The target is the sakacin-A immunity factor from Lactobacillaceae, a small protein that protects its host from the bacteriocin sakacin A. The binding site combines helical surfaces with a short strand and an adjoining loop, and the binder is a nanobody (VHH).

Target sequence: MKADYKKINSILTYTSTALKNPKIIKDKDLVVLLTIIQEEAKQNRIFYDYKRKFRPAVTRFTIDNNFEIPDCLVKLLSAVETPKAWSGFS

Starting nanobody: EVQLLESGGGLVQPGGSLRLSCAASGFTFADYAMSWVRQAPGKGPEWVSGIFPGVSLTYYADSVQGRFTISRDNSKNTLYLQMNSLRAEDTAVYYCARQSPSDGIYRLGVEYIASRGQGTLVTVSS

This is the structural model for those sequences.
Amino acid sequence: MKADYKKINSILTYTSTALKNPKIIKDKDLVVLLTIIQEEAKQNRIFYDYKRKFRPAVTRFTIDNNFEIPDCLVKLLSAVETPKAWSGFS
Amino acid sequence: EVQLLESGGGLVQPGGSLRLSCAASGFTFADYAMSWVRQAPGKGPEWVSGIFPGVSLTYYADSVQGRFTISRDNSKNTLYLQMNSLRAEDTAVYYCARQSPSDGIYRLGVEYIASRGQGTLVTVSS
């Protein structure tokens, strides 16, 4: 019932790693989103990408970064992907 | 060891469609970025499309954007390329490629290919 502590810890690890990356820090929109994700995780909450803002930000960053993406962003995108009741069962 | 086996190529008319498959073995497929690379007769290799591990972040060369769709099925260790609205300029041998990560960074491109298959020929001709 309670939050997935392994996912929360992963989010904290990967946001900390991402916010130390010199190329990520230059992307102001991405930094804002990462900060929100990190602060929610500190409160034992997962900031799911319901507004569909984080995935486009990562997509744009990767194109701008010559098709290179740090693993921490791949992991974060997976961790905040919105839950879905695919095929109607959950 | 690492094996990549492409299939699904053939002869098709302009405007037609083909679906390429790549069966992968000998490595943890789900952990690797994968690409399609093509080589037209007498030309150098050209990166076509790539897909990162995880949530299926996908990218395309400008020449195929909107016409080709890359996908993967990690449960079947298979990479796919759906090719629609084919043109004569798409004629090439298509290779499935495993991209080599470095220092916690995934990269796409011809320069970062660790392994590739023998290729499958796509011919688009009227």

All structures here are computed, so every effect on binding is a prediction, not a measurement. Residues are numbered sequentially along each chain, without an antibody numbering scheme.

The starting nanobody uses two of its binding loops. In CDR2, F52, V55, S56, L57 and Y59 lie mainly against the target's helices. In CDR3, residues 104 to 108 run alongside target residues F67 to D71, pairing with them through backbone hydrogen bonds.

## Trial 1: V55E, I105W and L108F

Binder V55 rests against target R55, L77 and S78, binder I105 meets target E68, and binder L108 forms a backbone hydrogen bond with target F67. With all three mutated, the design ranks worse. Its placement is too uncertain to read contacts from, and no single mutation can be blamed.

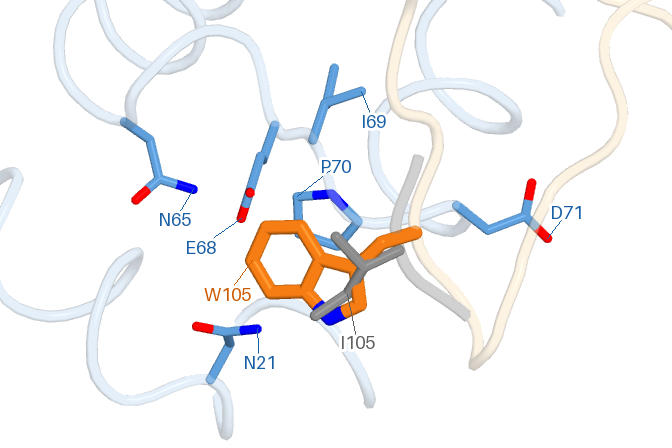
I105W near target E68, I69 and P70, with the old side chain in gray, the new one in orange and target residues in blue. Here and below, any dashes link polar atoms that lie close in one sampled model; the text counts only contacts that most of the models share.

## Trial 2: R107T

Binder R107 lies against target E68 and forms a salt bridge with it. Predicted affinity is lower with threonine. The model gives no dependable arrangement, but a short, neutral side chain would presumably lose both the reach and the charge that suit a glutamate.

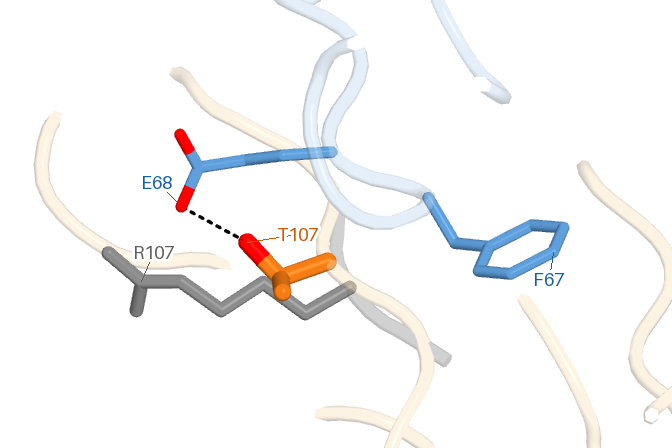
R107T beside target F67 and E68.

## Trial 3: V55T, I105V and Y106L

Binder V55 sits by target R55, L77 and S78, and binder I105 by target E68. Binder Y106 covers target I69, D71 and V74, hydrogen bonding to D71. The triple mutant comes out far behind in the prediction, without a reliable placement. Losing the polar ring at 106 could contribute, though this trial cannot separate the mutations.

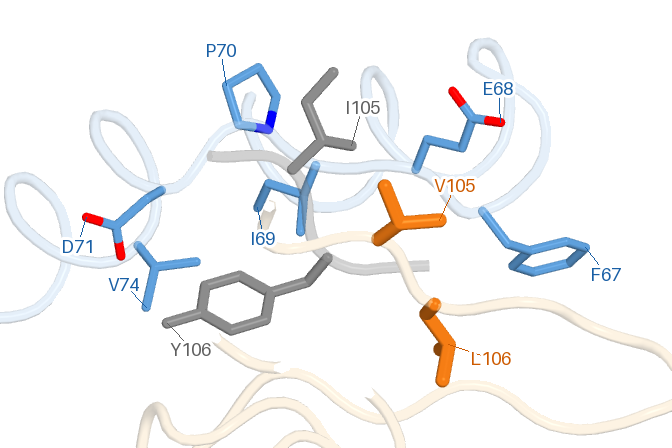
Y106L and I105V, laid onto the earlier design's pose, near target E68, I69, D71 and V74.

## Trial 4: G54Y

Binder G54, which has no side chain, only grazes target V74. With tyrosine there, the modelled interaction gets stronger, making this the best design so far. The new ring lies against target V74 and K75. Covering the valine and the hydrocarbon part of the lysine probably outweighs the losses elsewhere: binder V55's backbone hydrogen bond to target R55, and binder R107's salt bridge to target E68.

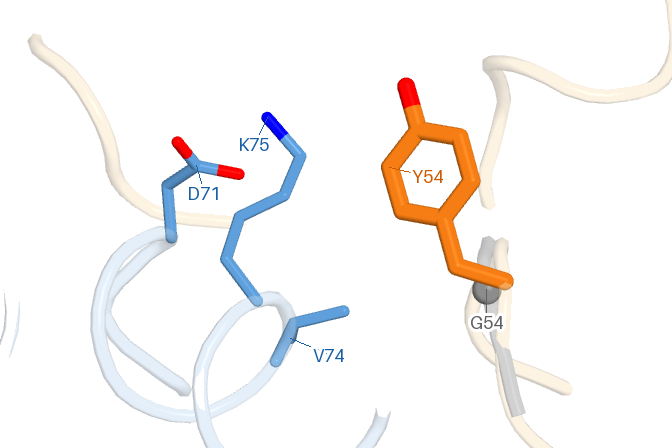
G54Y with target D71, V74 and K75.

## Trial 5: R107S

In the best design so far, binder R107 still leans on target E68, though without the salt bridge. Serine is expected to hurt badly, and the variant has no trustworthy docked position. This suggests that arginine's long, charged side chain matters even when no salt bridge is modelled.

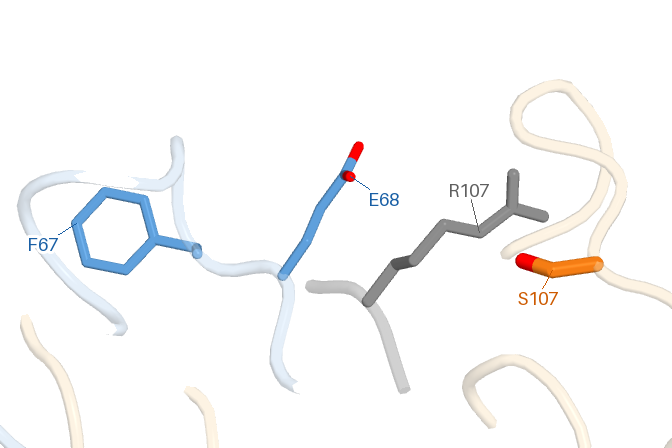
R107S, laid onto the earlier design's pose, beside target F67 and E68.

## Trial 6: R107K

Lysine now replaces binder R107 beside target E68, keeping the positive charge and much of the length. The variant ranks worse, although lysine still contacts E68. Charge alone seems insufficient; arginine's flat, hydrogen-bonding guanidinium group may suit this spot in a way that lysine, serine and threonine cannot.

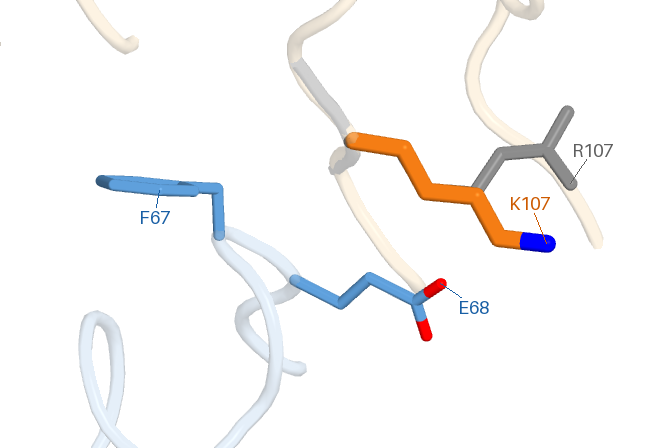
R107K next to target F67 and E68.

## Trial 7: P53H, L108I and Y112G

Binder P53 and Y112 only brush target V74 and E68, respectively, while binder L108 rests on target F67 and bonds to its backbone. Predicted affinity is much lower after these mutations, and the binding geometry is uncertain. Removing a proline and introducing a glycine could loosen the loops, but the individual effects are unknown.

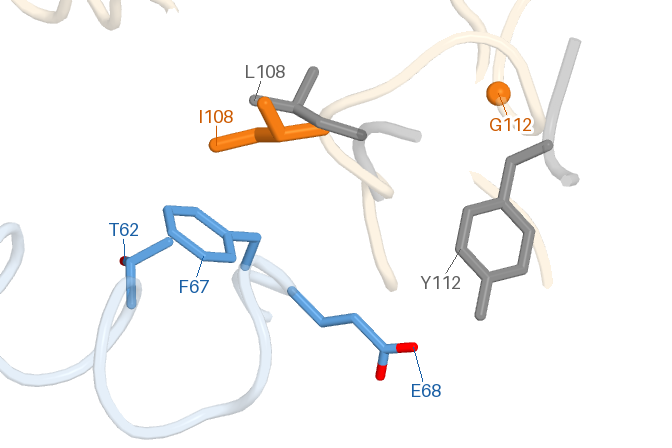
L108I and Y112G with target T62, F67 and E68.

## Trial 8: P53M

This time binder P53, at the fringe of target V74, changes alone. The modelled interaction gets weaker. Yet methionine settles against V74, and binder R107 regains its salt bridge to target E68, so the contacts do not explain the result. Proline's rigidity may help shape CDR2.

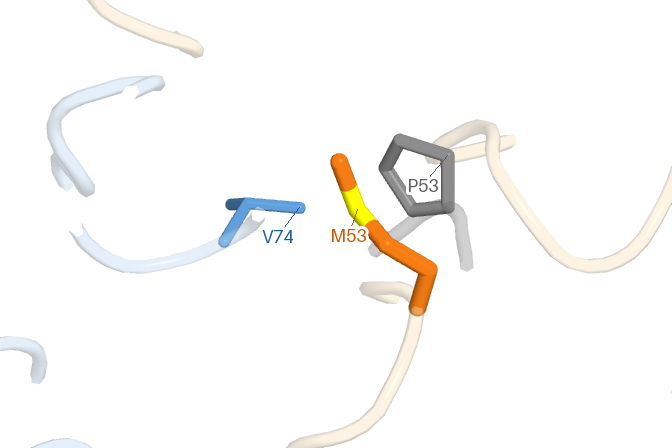
P53M beside target V74.

## Trial 9: P101Y

Binder P101, in CDR3, makes no consistent contact with the target. Tyrosine comes out ahead in the prediction and is carried forward with G54Y. It lies against target D71 and hydrogen bonds to it, while binder Y106 gives up its own bond to that aspartate. Binder I105 also reaches target P70, and the salt bridge from binder R107 returns. The gain probably reflects this broader engagement of CDR3.

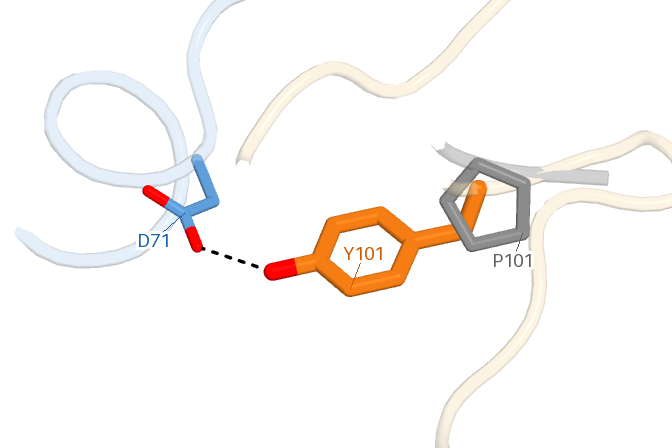
P101Y beside target D71.

## Trial 10: S56G

Binder S56 makes a backbone hydrogen bond to target R55. With glycine, predicted affinity is essentially unchanged, and the mutation is not kept. The bond survives, although binder I105 loses touch with target P70. Serine's side chain appears to add little, as one might expect for a backbone contact.

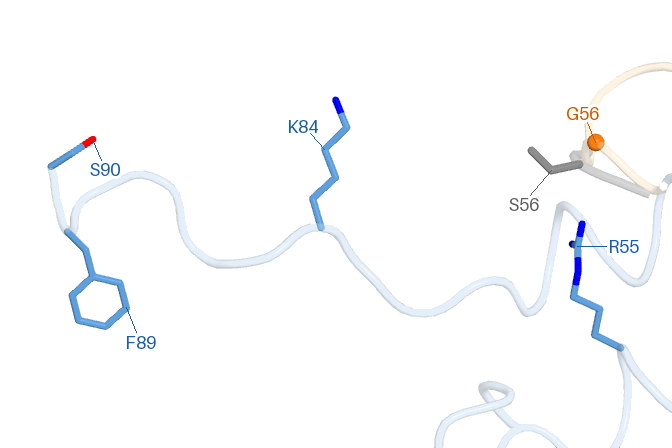
S56G with target R55, K84, F89 and S90.

## Trial 11: G104I

Binder G104 pairs its backbone with that of target D71. Isoleucine here ranks far worse, leaving no credible model of the complex. A bulky, branched residue may not fit, or the loop may need backbone angles that only glycine adopts easily. A backbone contact can still depend on which residue makes it.

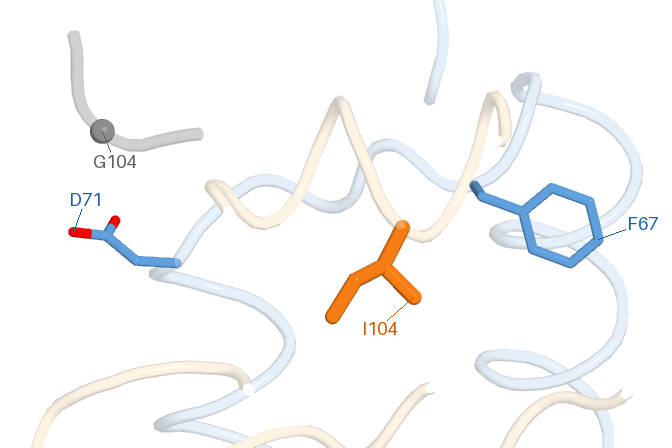
G104I, laid onto the earlier design's pose, with target F67 and D71.

## Trial 12: Y106L

Binder Y106 bonds to the backbone of target I69 and spreads across I69, D71 and V74. Leucine, now tested alone, makes the modelled interaction much weaker. Its contacts cannot be read reliably, but a branched, purely nonpolar side chain is plausibly a poor substitute for a flat, polar ring beside an aspartate.

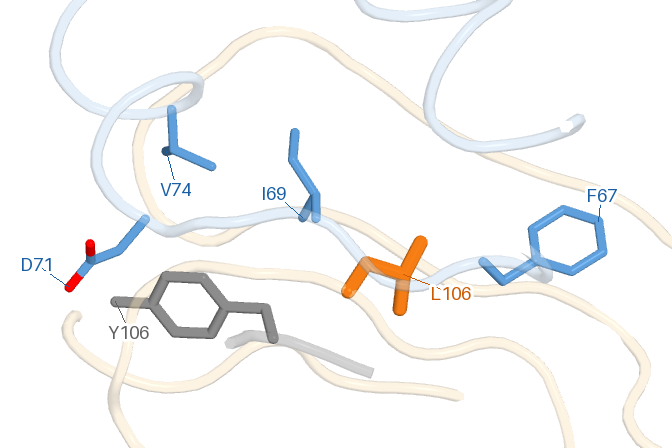
Y106L, laid onto the earlier design's pose, near target I69, D71 and V74.

## Trial 13: Y106H

Histidine replaces the same binder tyrosine over target I69, D71 and V74. Predicted affinity is higher, and Y106H joins the best design so far. Histidine keeps the backbone bond to target I69 and both touches and hydrogen bonds to D71, while binder Y101 loses its bond to that residue. Binder L57 also shifts from target L77 to T59. Although it covers less of the target, the smaller ring may place a polar group more favorably beside the aspartate, which leucine cannot do.

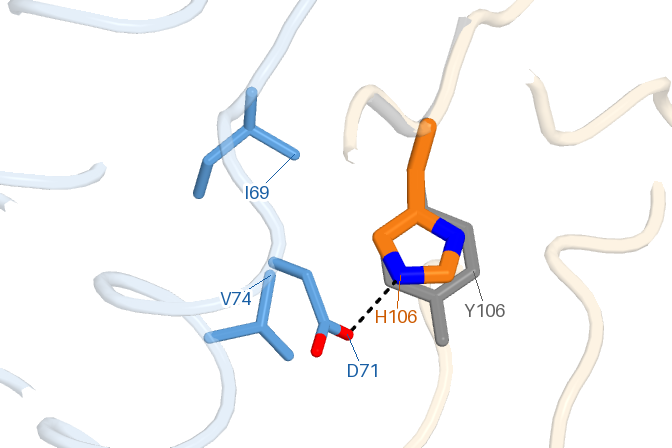
Y106H with target I69, D71 and V74.

## Trial 14: Y54G, V55T and H106Y

Binder Y54 covers target V74 and K75, binder V55 meets target L77 and S78, and binder H106 bonds to target D71. Together, these mutations are expected to hurt greatly. G54 scarcely reaches the target, T55 keeps valine's contacts and adds a backbone bond to target R55, and Y106 recovers its starting contacts. Binder L57 returns to target R55 and L77. Undoing two favorable mutations probably explains the drop, though threonine's share is unknown.

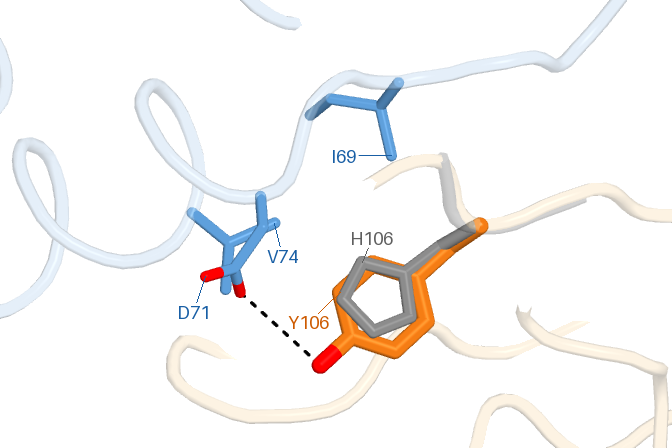
H106Y with target I69, D71 and V74.

## Trial 15: Y54W

Tryptophan enlarges the ring that binder Y54 presents to target V74 and K75. This variant falls behind in the prediction. It touches the same residues, so the contacts offer no explanation. Tyrosine may be about the right size, with glycine too small and tryptophan awkwardly large.

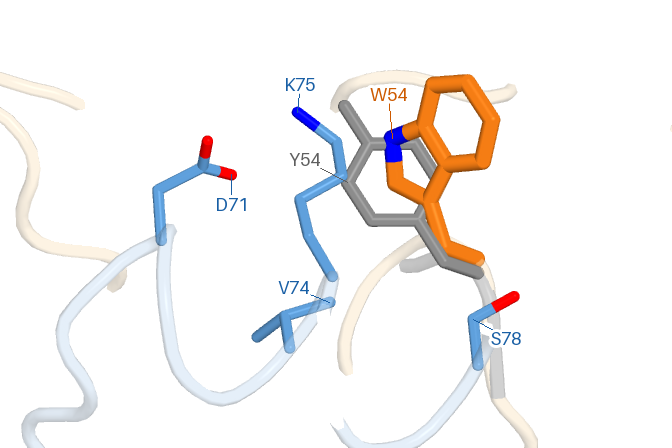
Y54W near target V74, K75 and S78.

## Trial 16: L108V

Binder L108 holds target F67 through a backbone hydrogen bond. Valine lowers the predicted affinity, even though it preserves the bond and also nestles against F67. The contacts leave this unexplained, but branching close to the backbone might strain the local loop shape.

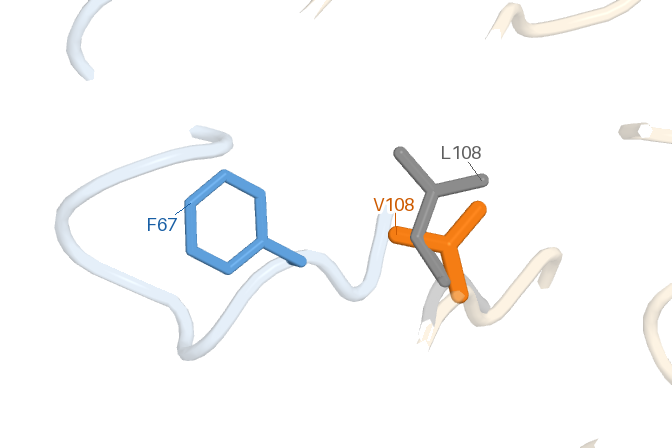
L108V beside target F67.

## Trial 17: I105T, Y112H and A114E

Binder I105 touches target E68 and P70, binder Y112 skims target E68, and binder A114 has no lasting target contact. The combination ranks better, and all three mutations are kept. T105 retains the contact with target E68 but not P70, while binder H112 remains marginal and E114 stays off the interface. No new contact accounts for the gain. More polar residues might suit these positions, but none can be credited individually.

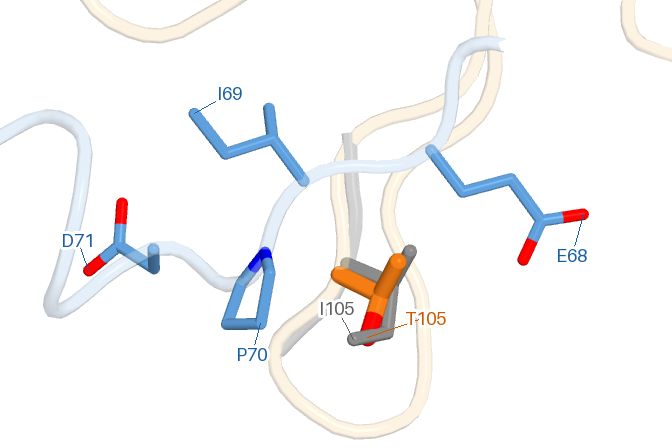
I105T with target E68, I69, P70 and D71.

## Trial 18: F52G, Y54F and L108K

Binder F52 sits against target T62 and I69. Binder Y54 covers target V74 and K75 and now has a backbone hydrogen bond to S78, while binder L108 pairs with target F67. The modelled interaction becomes far weaker, with no settled placement. Removing the ring at binder position 52 could leave a hydrophobic gap, though the other mutations may also contribute.

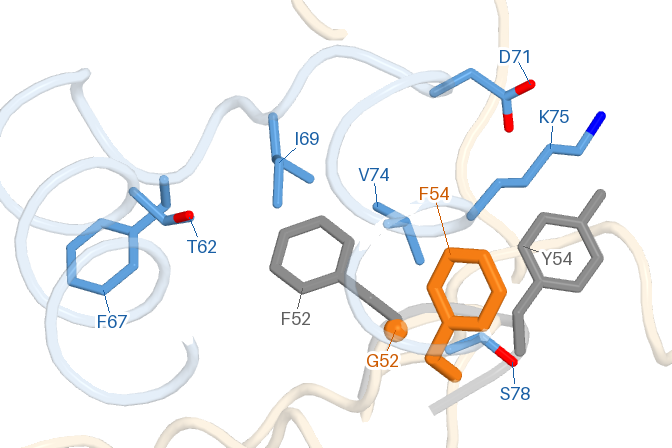
Y54F and F52G, laid onto the earlier design's pose, near target T62, I69, V74 and K75.

## The resulting design

The best design overall comes from trial 17. It carries G54Y, P101Y, I105T, Y106H, Y112H and A114E, ranks far better than the start, and has a confidently modelled interface.

Final nanobody: EVQLLESGGGLVQPGGSLRLSCAASGFTFADYAMSWVRQAPGKGPEWVSGIFPYVSLTYYADSVQGRFTISRDNSKNTLYLQMNSLRAEDTAVYYCARQSYSDGTHRLGVEHIESRGQGTLVTVSS

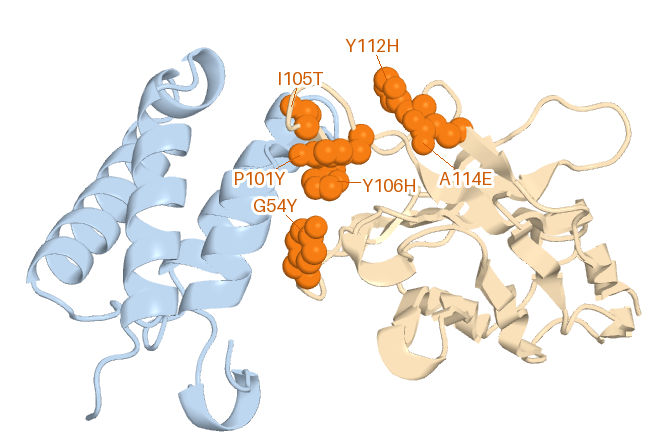
The whole final complex, with the target in pale blue, the binder in pale orange and side chains that differ from the start as orange spheres.

## What this target wants

The predictions favor a CDR3 that pairs its backbone with target F67, I69 and D71 while offering suitable partners to the acidic side chains there. Around target D71, that means polar rings: tyrosine at binder position 101, and histidine in preference to tyrosine at 106. Opposite target E68, arginine at binder position 107 outranks every replacement tried. Binder G104 and L108 are also preferred to their tested alternatives, while T105, H112 and E114 are supported only as a group.

Along the helices, the predictions favor tyrosine at binder position 54, covering target V74 and K75, with proline kept at binder position 53. Binder F52, V55, L57 and Y59 supply the remaining, largely hydrophobic surface, though none is mutated alone. Binder position 56 accepts serine or glycine.

The binder mutations most clearly expected to hurt are isoleucine at 104, leucine at 106 and short, neutral residues at 107. Extra contact is no guarantee of higher predicted affinity, as P53M and L108V show. The models appear to reward side chains that match the local size and polarity while preserving the shape of the loops.